# Editing an antibody Fv against a haptophyte dehydratase

Target, 4a-hydroxytetrahydrobiopterin dehydratase from Haptophyta: MPALPRWQLSEDNKLIRTRFVARDWAAAMRFFNGVSAIAEAEGHHPDLHLTNFREVSVELSTHAIGGLSLPDLVLAAKIDAIDVPLSAKWLKSPEGQPYASTPKTACPAAAD

Starting Fv: VH: QVQLQQSGPGLVKPSGTLSLTCAVSGASITSGLYWSWVRQSPGRGLEWIGGILLFRITYYSPSLKSRVTMSVDQPKNQFSLHLTSVTAADTAVYYCARSLLSDDYWGQGTLVTVSS VL: DIQLTQSPSSLSVSVGDRVTITCRASQAIDKYFAWYQQKPGKAPKLLLYAIDNLQSGVPSRFSGSGSGTDFTLTISSLQPEDFATYYCQHHFSTVFFGGGTKVEIK

Computed backbone of the complex, before any changes:
């Protein structure tokens, strides 16, 4: 999405998702630890998926309303600020384009 | 520079429909996270009417949601407000805005009077 | 639904005074709380977002604090341009404004 280039809105409009291939297992695990610190500080927790040892997916939604709320967008922006080494091959692929072409902080002051 | 220009009639008959449009320039409407309508009357101060998240998802004020719809016209880079079954209580200055966190962009305001 | 109750509804003050405006939520809310300033005939202007983050271009005499149900806007030394109406706001999936506090010259 133009406002959140790394994130895609689900077909039912109820969540946003990002996906990337980390450089290696250690990079993926450091990313999850970074997300954990943000989630605990904000009191709002995403769904985290690690498959194939370095394929990462993050989903954000607010179950209490069955959709998206302001905390979901704030976490997306803070998660985008995490420095994570990515697979160079994946970055050159069409799927990697959102990560190859975007700065880490796109939302207005969401990191605050 | 993002600018919001409002248009629409300033006079609406009771039981009619209030319709306003906000034209966005200086950015694509799809690049804004949140676009909203807010109104203000002397008796009620600022009142949020509704908003459009990620140019697709609408949220409405609980007190107005039975009478309000909002929409995006992507080709025209505009978003619109429709409020049905209006009464004198709906007389207010109406603002469109891009306002989420540090975003602070507002239209010029439109006084809409509900009068026979 | 969240209700935001501002106190006081109006103030009569002098230039140089310390001004404190409070906003109480009907239930505990998160930090996505903002303060707006509005002058007659103008759209609202954002002062502070996420409780205590100063908007770019807003003077440092404005500060915010609070958590849970109780939130405060402080103007440390009122200036002539600060005579206005101030609104608190909370944004989650819906948005609620406080009733406003009019700050007038004594």

The site centred on a hydrophobic helical patch of the target (Leu70, Pro71, Leu73 and Val74), flanked by Glu42 and Lys78, the loop from Thr62 to Ser69, and the N-terminal segment. Binder residues are marked HC (heavy chain) or LC (light chain) and numbered sequentially along each chain; unmarked residues are the target's. All structures and outcomes came from computation, not from an assay.

## 1. HC I57Y and LC S93Y

HC Ile57 lay against Leu9 and Asn13, while LC Ser93 grazed Ile65, Leu68 and Ser69. The mutant scored far below the starting design, which remained the template. It had no reliable pose, perhaps because one or both rings lacked room.

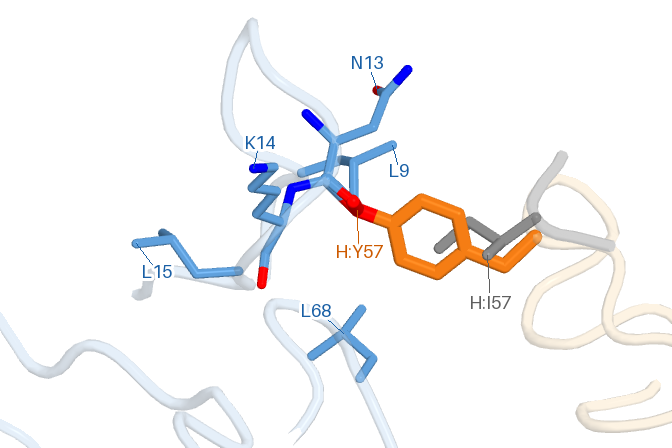
HC I57Y near Leu9 and Asn13, with the old side chain gray, the new one orange and target residues blue. These views use one predicted model apiece and draw its polar contacts as dashes; the description keeps to bonds found in a majority of the models.

## 2. HC S31G/D103Y and LC K31H/Y32K

LC Lys31 formed a salt bridge with Glu42, and LC Tyr32 hydrogen-bonded to that glutamate while covering Leu70, Pro71 and Val74. HC Ser31 brushed Ala3; HC Asp103 had no lasting contact. Predicted affinity fell sharply. No convincing complex emerged, plausibly because both partners of Glu42 changed together.

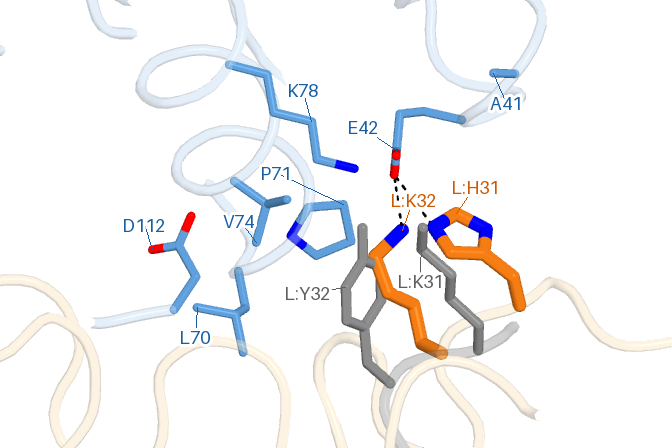
LC K31H/Y32K with Glu42, Pro71, Val74 and Lys78.

## 3. HC L54A and LC K31V

HC Leu54 rested on Met1, and LC Lys31 paired with Glu42. This mutant ranked much lower than the template. Both smaller residues still touched their partners, but valine cannot form a salt bridge and alanine buries little surface. Either loss could have mattered.

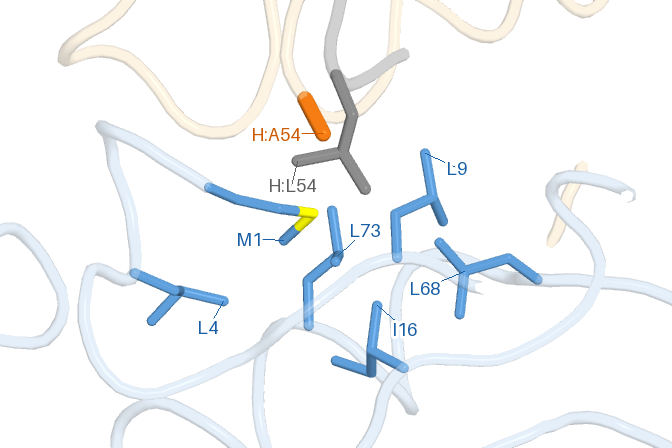
HC L54A with Met1, Leu4 and Leu73.

## 4. LC Y32R/F92Y

LC Tyr32 spanned Glu42 and the helical patch. LC Phe92 contacted Thr62, Ser69 and Pro71, and shared a backbone hydrogen bond with Leu70. Computed binding went down steeply. The arginine kept only Pro71, while the new tyrosine skimmed the loop without the backbone bond, suggesting that the original rings fitted closely around the proline.

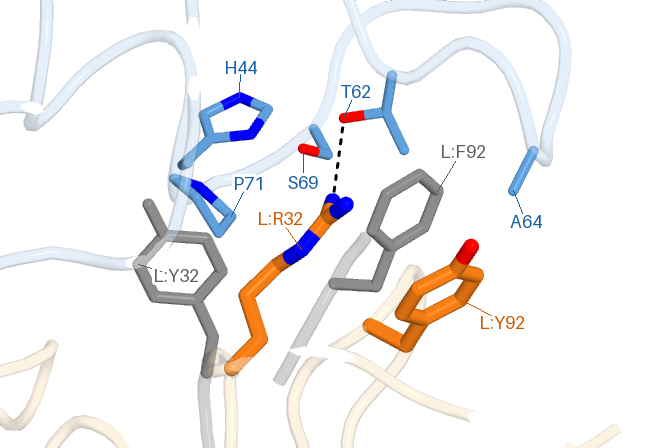
LC Y32R/F92Y near Thr62, Ser69 and Pro71, with the old binder overlaid on the new pose.

## 5. HC G32Y and LC F92H

HC Gly32 only grazed Ala3, whereas LC Phe92 sat among Thr62, Ser69 and Pro71. Predicted affinity decreased. The tyrosine stayed peripheral, and the histidine kept the backbone bond but lost Thr62. A smaller, more polar ring may have filled this spot poorly, outweighing new heavy-chain contacts with Leu68 and Asn13.

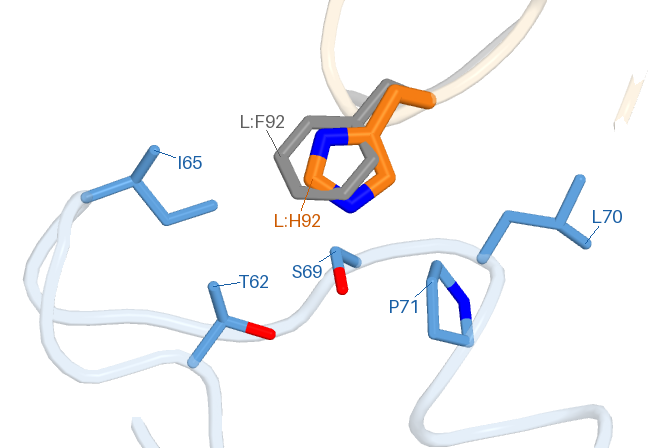
LC F92H with Thr62, Ser69 and Pro71.

## 6. HC L101E and LC Y32F

HC Leu101, in CDR-H3, touched Leu70, Val74 and Ala110; LC Tyr32 hydrogen-bonded to Glu42. The mutant scored above the template and replaced it, carrying both edits forward.

The glutamate kept Val74 and formed a salt bridge with Lys78, though it lay near the like-charged Glu42. The phenylalanine packed against Glu42, His44, Pro71 and Val74. Pairing a charge at the patch's edge may have helped, but neither edit was tested alone.

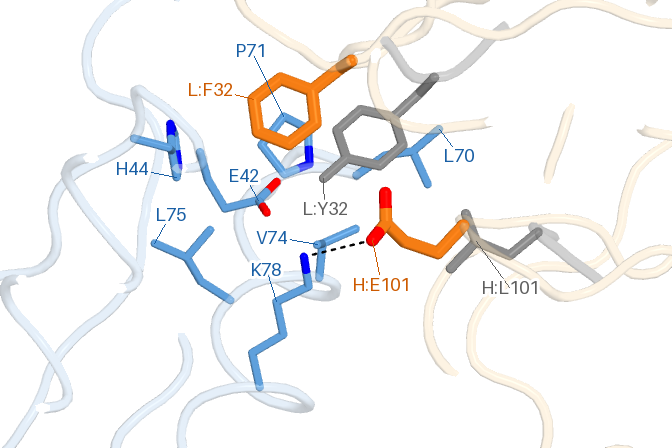
HC L101E and LC Y32F with Glu42, His44, Val74 and Lys78.

## 7. LC K31H/F92L

LC Lys31 now only brushed Ala41 and Glu42, while LC Phe92 met Thr62, Ile65 and Pro71. The pair ranked lower. The histidine touched Glu42, which LC Phe32 released, and the leucine kept the backbone bond but traded Thr62 for Ser69. As in mutant 5, the phenyl ring's reach may have been missed.

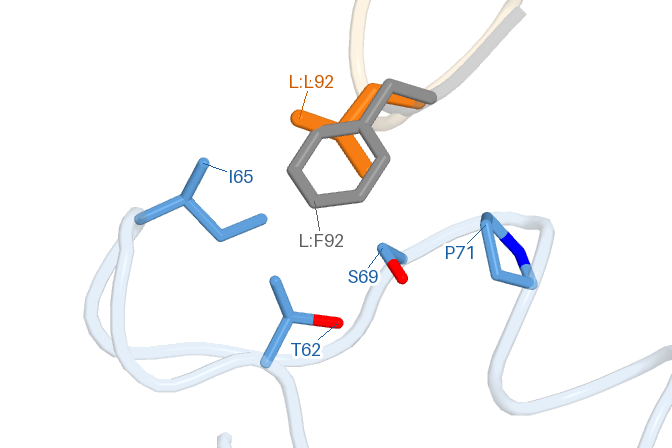
LC F92L with Thr62, Ile65, Ser69 and Pro71.

## 8. HC S31I/L54R/R56T/L100V

HC Ser31 skimmed Pro2 and Ala3. HC Leu54 touched Met1 and Leu73, HC Arg56 met Met1 and Leu9, and HC Leu100 covered Leu70 and Val74. Computed binding went down. The new arginine bonded to the Ala3 backbone instead of reaching Leu73, the valine lost Val74, and the other two made little or no contact. Thinner packing on the helix probably outweighed new contacts from HC Phe55.

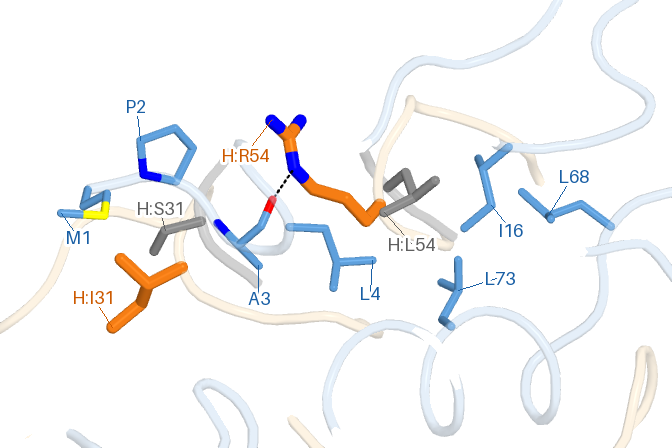
HC S31I/L54R with Met1, Ala3 and Leu73.

## 9. HC S31W/R56N

HC Ser31 sat loosely by Pro2 and Ala3, and HC Arg56 lay along Met1 and Leu9. Predicted affinity fell. The tryptophan engaged Leu4, Trp7 and Leu9, but HC Thr30 and HC Leu33 lost N-terminal contacts and the asparagine made only light ones. The edits apparently exchanged one grip on this segment for another.

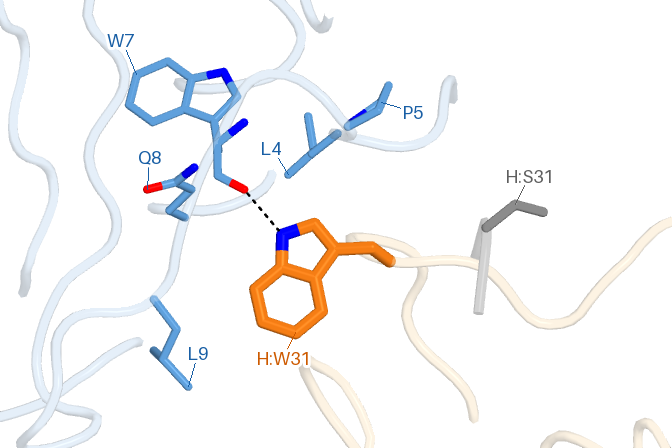
HC S31W near Leu4, Trp7 and Leu9, with the old binder overlaid on the new pose.

## 10. HC L33V/R56V/Y59H and LC F32Y

HC Leu33 touched Ala3 and Leu4, HC Arg56 met Met1 and Leu9, and HC Tyr59 bonded to the Leu68 backbone. LC Phe32 contacted Glu42, His44 and the helical patch. Predicted affinity rose, and this mutant became the template.

HC Val33 added Met1 and Leu73, HC His59 preserved the backbone bond, and HC Val56 made only glancing contact. The restored LC Tyr32 again hydrogen-bonded to Glu42, while CDR-H3 closed on Met1. Better seating of the N-terminus may have contributed, though no single edit could be credited.

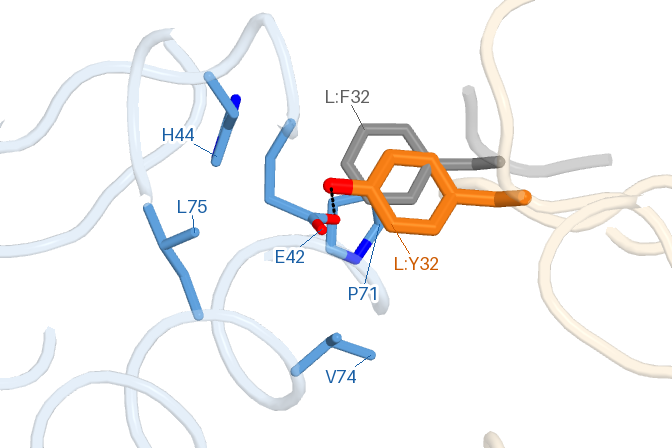
LC F32Y with Glu42, Pro71 and Val74.

## 11. HC V33D/L53F

HC Val33 nestled among Met1, Ala3, Leu4 and Leu73; HC Leu53 contacted Leu68, Ser69, Leu70 and Leu73. The result ranked far lower. The aspartate bonded to the Leu4 backbone but lost Met1 and Leu73, and the phenylalanine lost Leu68. A charge in such nonpolar surroundings was probably costly, and the ring may have fitted badly too.

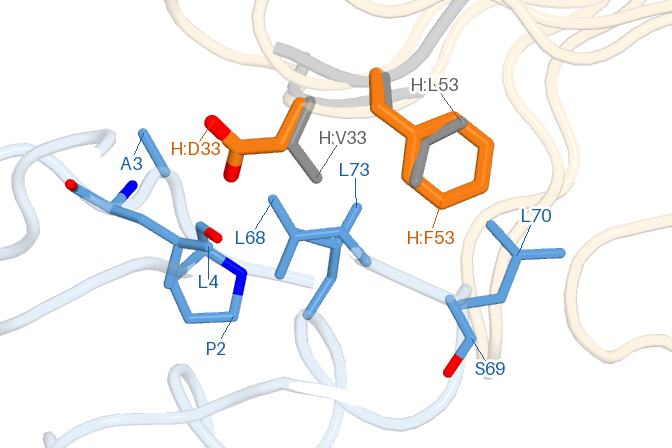
HC V33D/L53F with Ala3, Leu4, Leu68 and Leu73.

## 12. HC H59N/E101F

HC His59 bonded to the Leu68 backbone, and HC Glu101 lay against Met1 and Val74. Computed binding went down heavily. With no dependable pose, contacts could not explain why, although asparagine may have been too short for the bond.

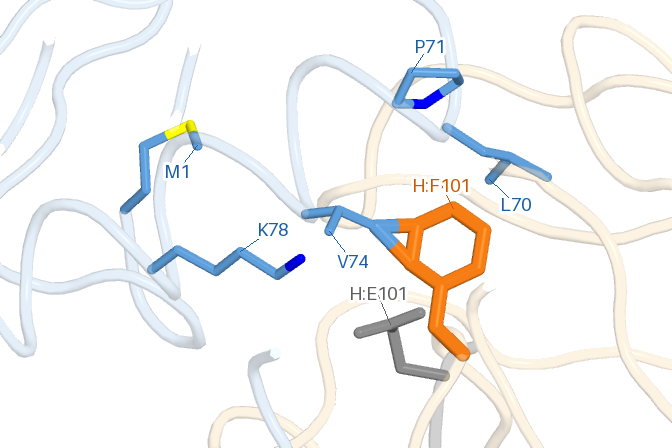
HC E101F with Met1, Val74 and Lys78.

## 13. HC Y34T/D103N

HC Tyr34 leaned on Leu70, and HC Asp103 hydrogen-bonded to the Met1 backbone. Predicted affinity decreased greatly. The binder could not be placed reliably; losing the ring, or the negative charge near the target's amino terminus, might have been responsible.

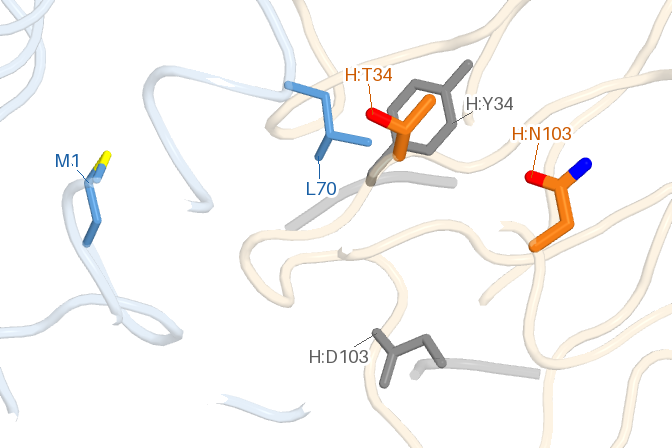
HC Y34T/D103N with Met1 and Leu70.

## 14. HC L53F/S99G and LC I51V/Q55E

Of these four positions, only HC Leu53 steadily touched the target, from Leu68 to Leu70 and at Leu73. The mutant scored far below the template. The phenylalanine kept just Leu70 and Leu73, and HC His59 lost its backbone bond. Together with mutant 11, this suggested that the ring disturbed CDR-H2's fit against Leu68, though the other edits could have acted indirectly.

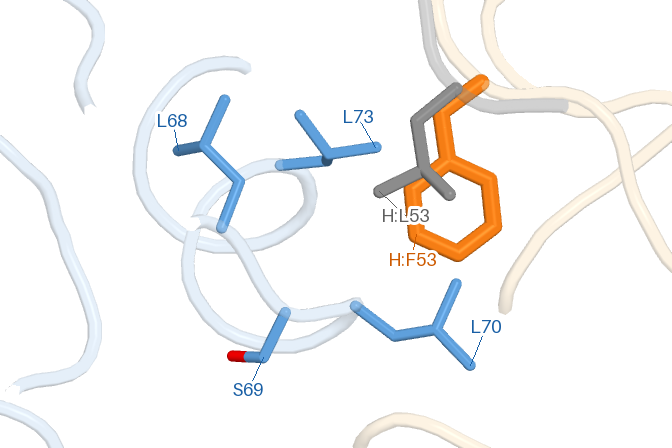
HC L53F with Leu68, Ser69, Leu70 and Leu73.

## 15. HC H59N/L100G and LC H91Y/F92L

HC His59 bonded to Leu68, while HC Leu100, LC His91 and LC Phe92 converged on Leu70. Predicted affinity fell by a wide margin. The pose shifted: the asparagine and tyrosine lost steady contact, the glycine scarcely reached Leu70, and the leucine lacked the backbone bond. Opening the enclosure around Leu70 was the likely cause.

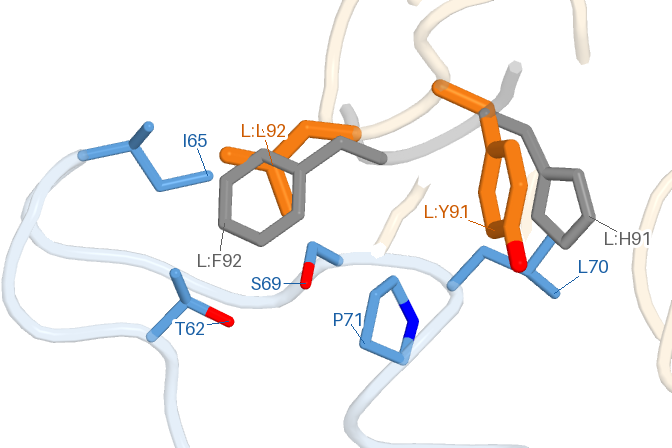
LC H91Y/F92L with Thr62, Leu70 and Pro71.

## The resulting design

Mutant 10 was the best overall and ranked far higher than the start. Its net edits were HC L33V/R56V/Y59H/L101E, with the light chain back at its original sequence.

Final Fv: VH: QVQLQQSGPGLVKPSGTLSLTCAVSGASITSGVYWSWVRQSPGRGLEWIGGILLFVITHYSPSLKSRVTMSVDQPKNQFSLHLTSVTAADTAVYYCARSLESDDYWGQGTLVTVSS VL: DIQLTQSPSSLSVSVGDRVTITCRASQAIDKYFAWYQQKPGKAPKLLLYAIDNLQSGVPSRFSGSGSGTDFTLTISSLQPEDFATYYCQHHFSTVFFGGGTKVEIK

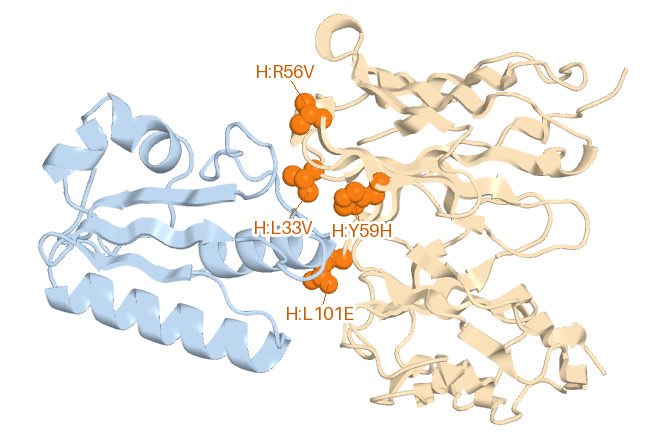
The final complex, with the target pale blue, the binder pale orange and side chains differing from the start as orange spheres.

The predictions favored enclosing Leu70 and its helix with HC Tyr34, HC Leu53, HC Leu100, LC His91 and LC Phe92, supported by hydrogen bonds to the target backbone from HC His59 and LC Phe92. At the charged edge they favored LC Lys31 and an aromatic LC residue 32 beside Glu42. Glutamate suited HC position 101, although its Lys78 salt bridge was absent from the final model. The N-terminus was best held by an aliphatic HC residue 33, with HC Ser102 and HC Asp103 bonding to Met1.

Because every mutant combined edits, single-position preferences remained inferences. The predictions argued against a charge at HC 33 or LC 32, phenylalanine at HC 53, asparagine at HC 59, shortening HC Leu100, and replacing HC Leu54 or LC Phe92.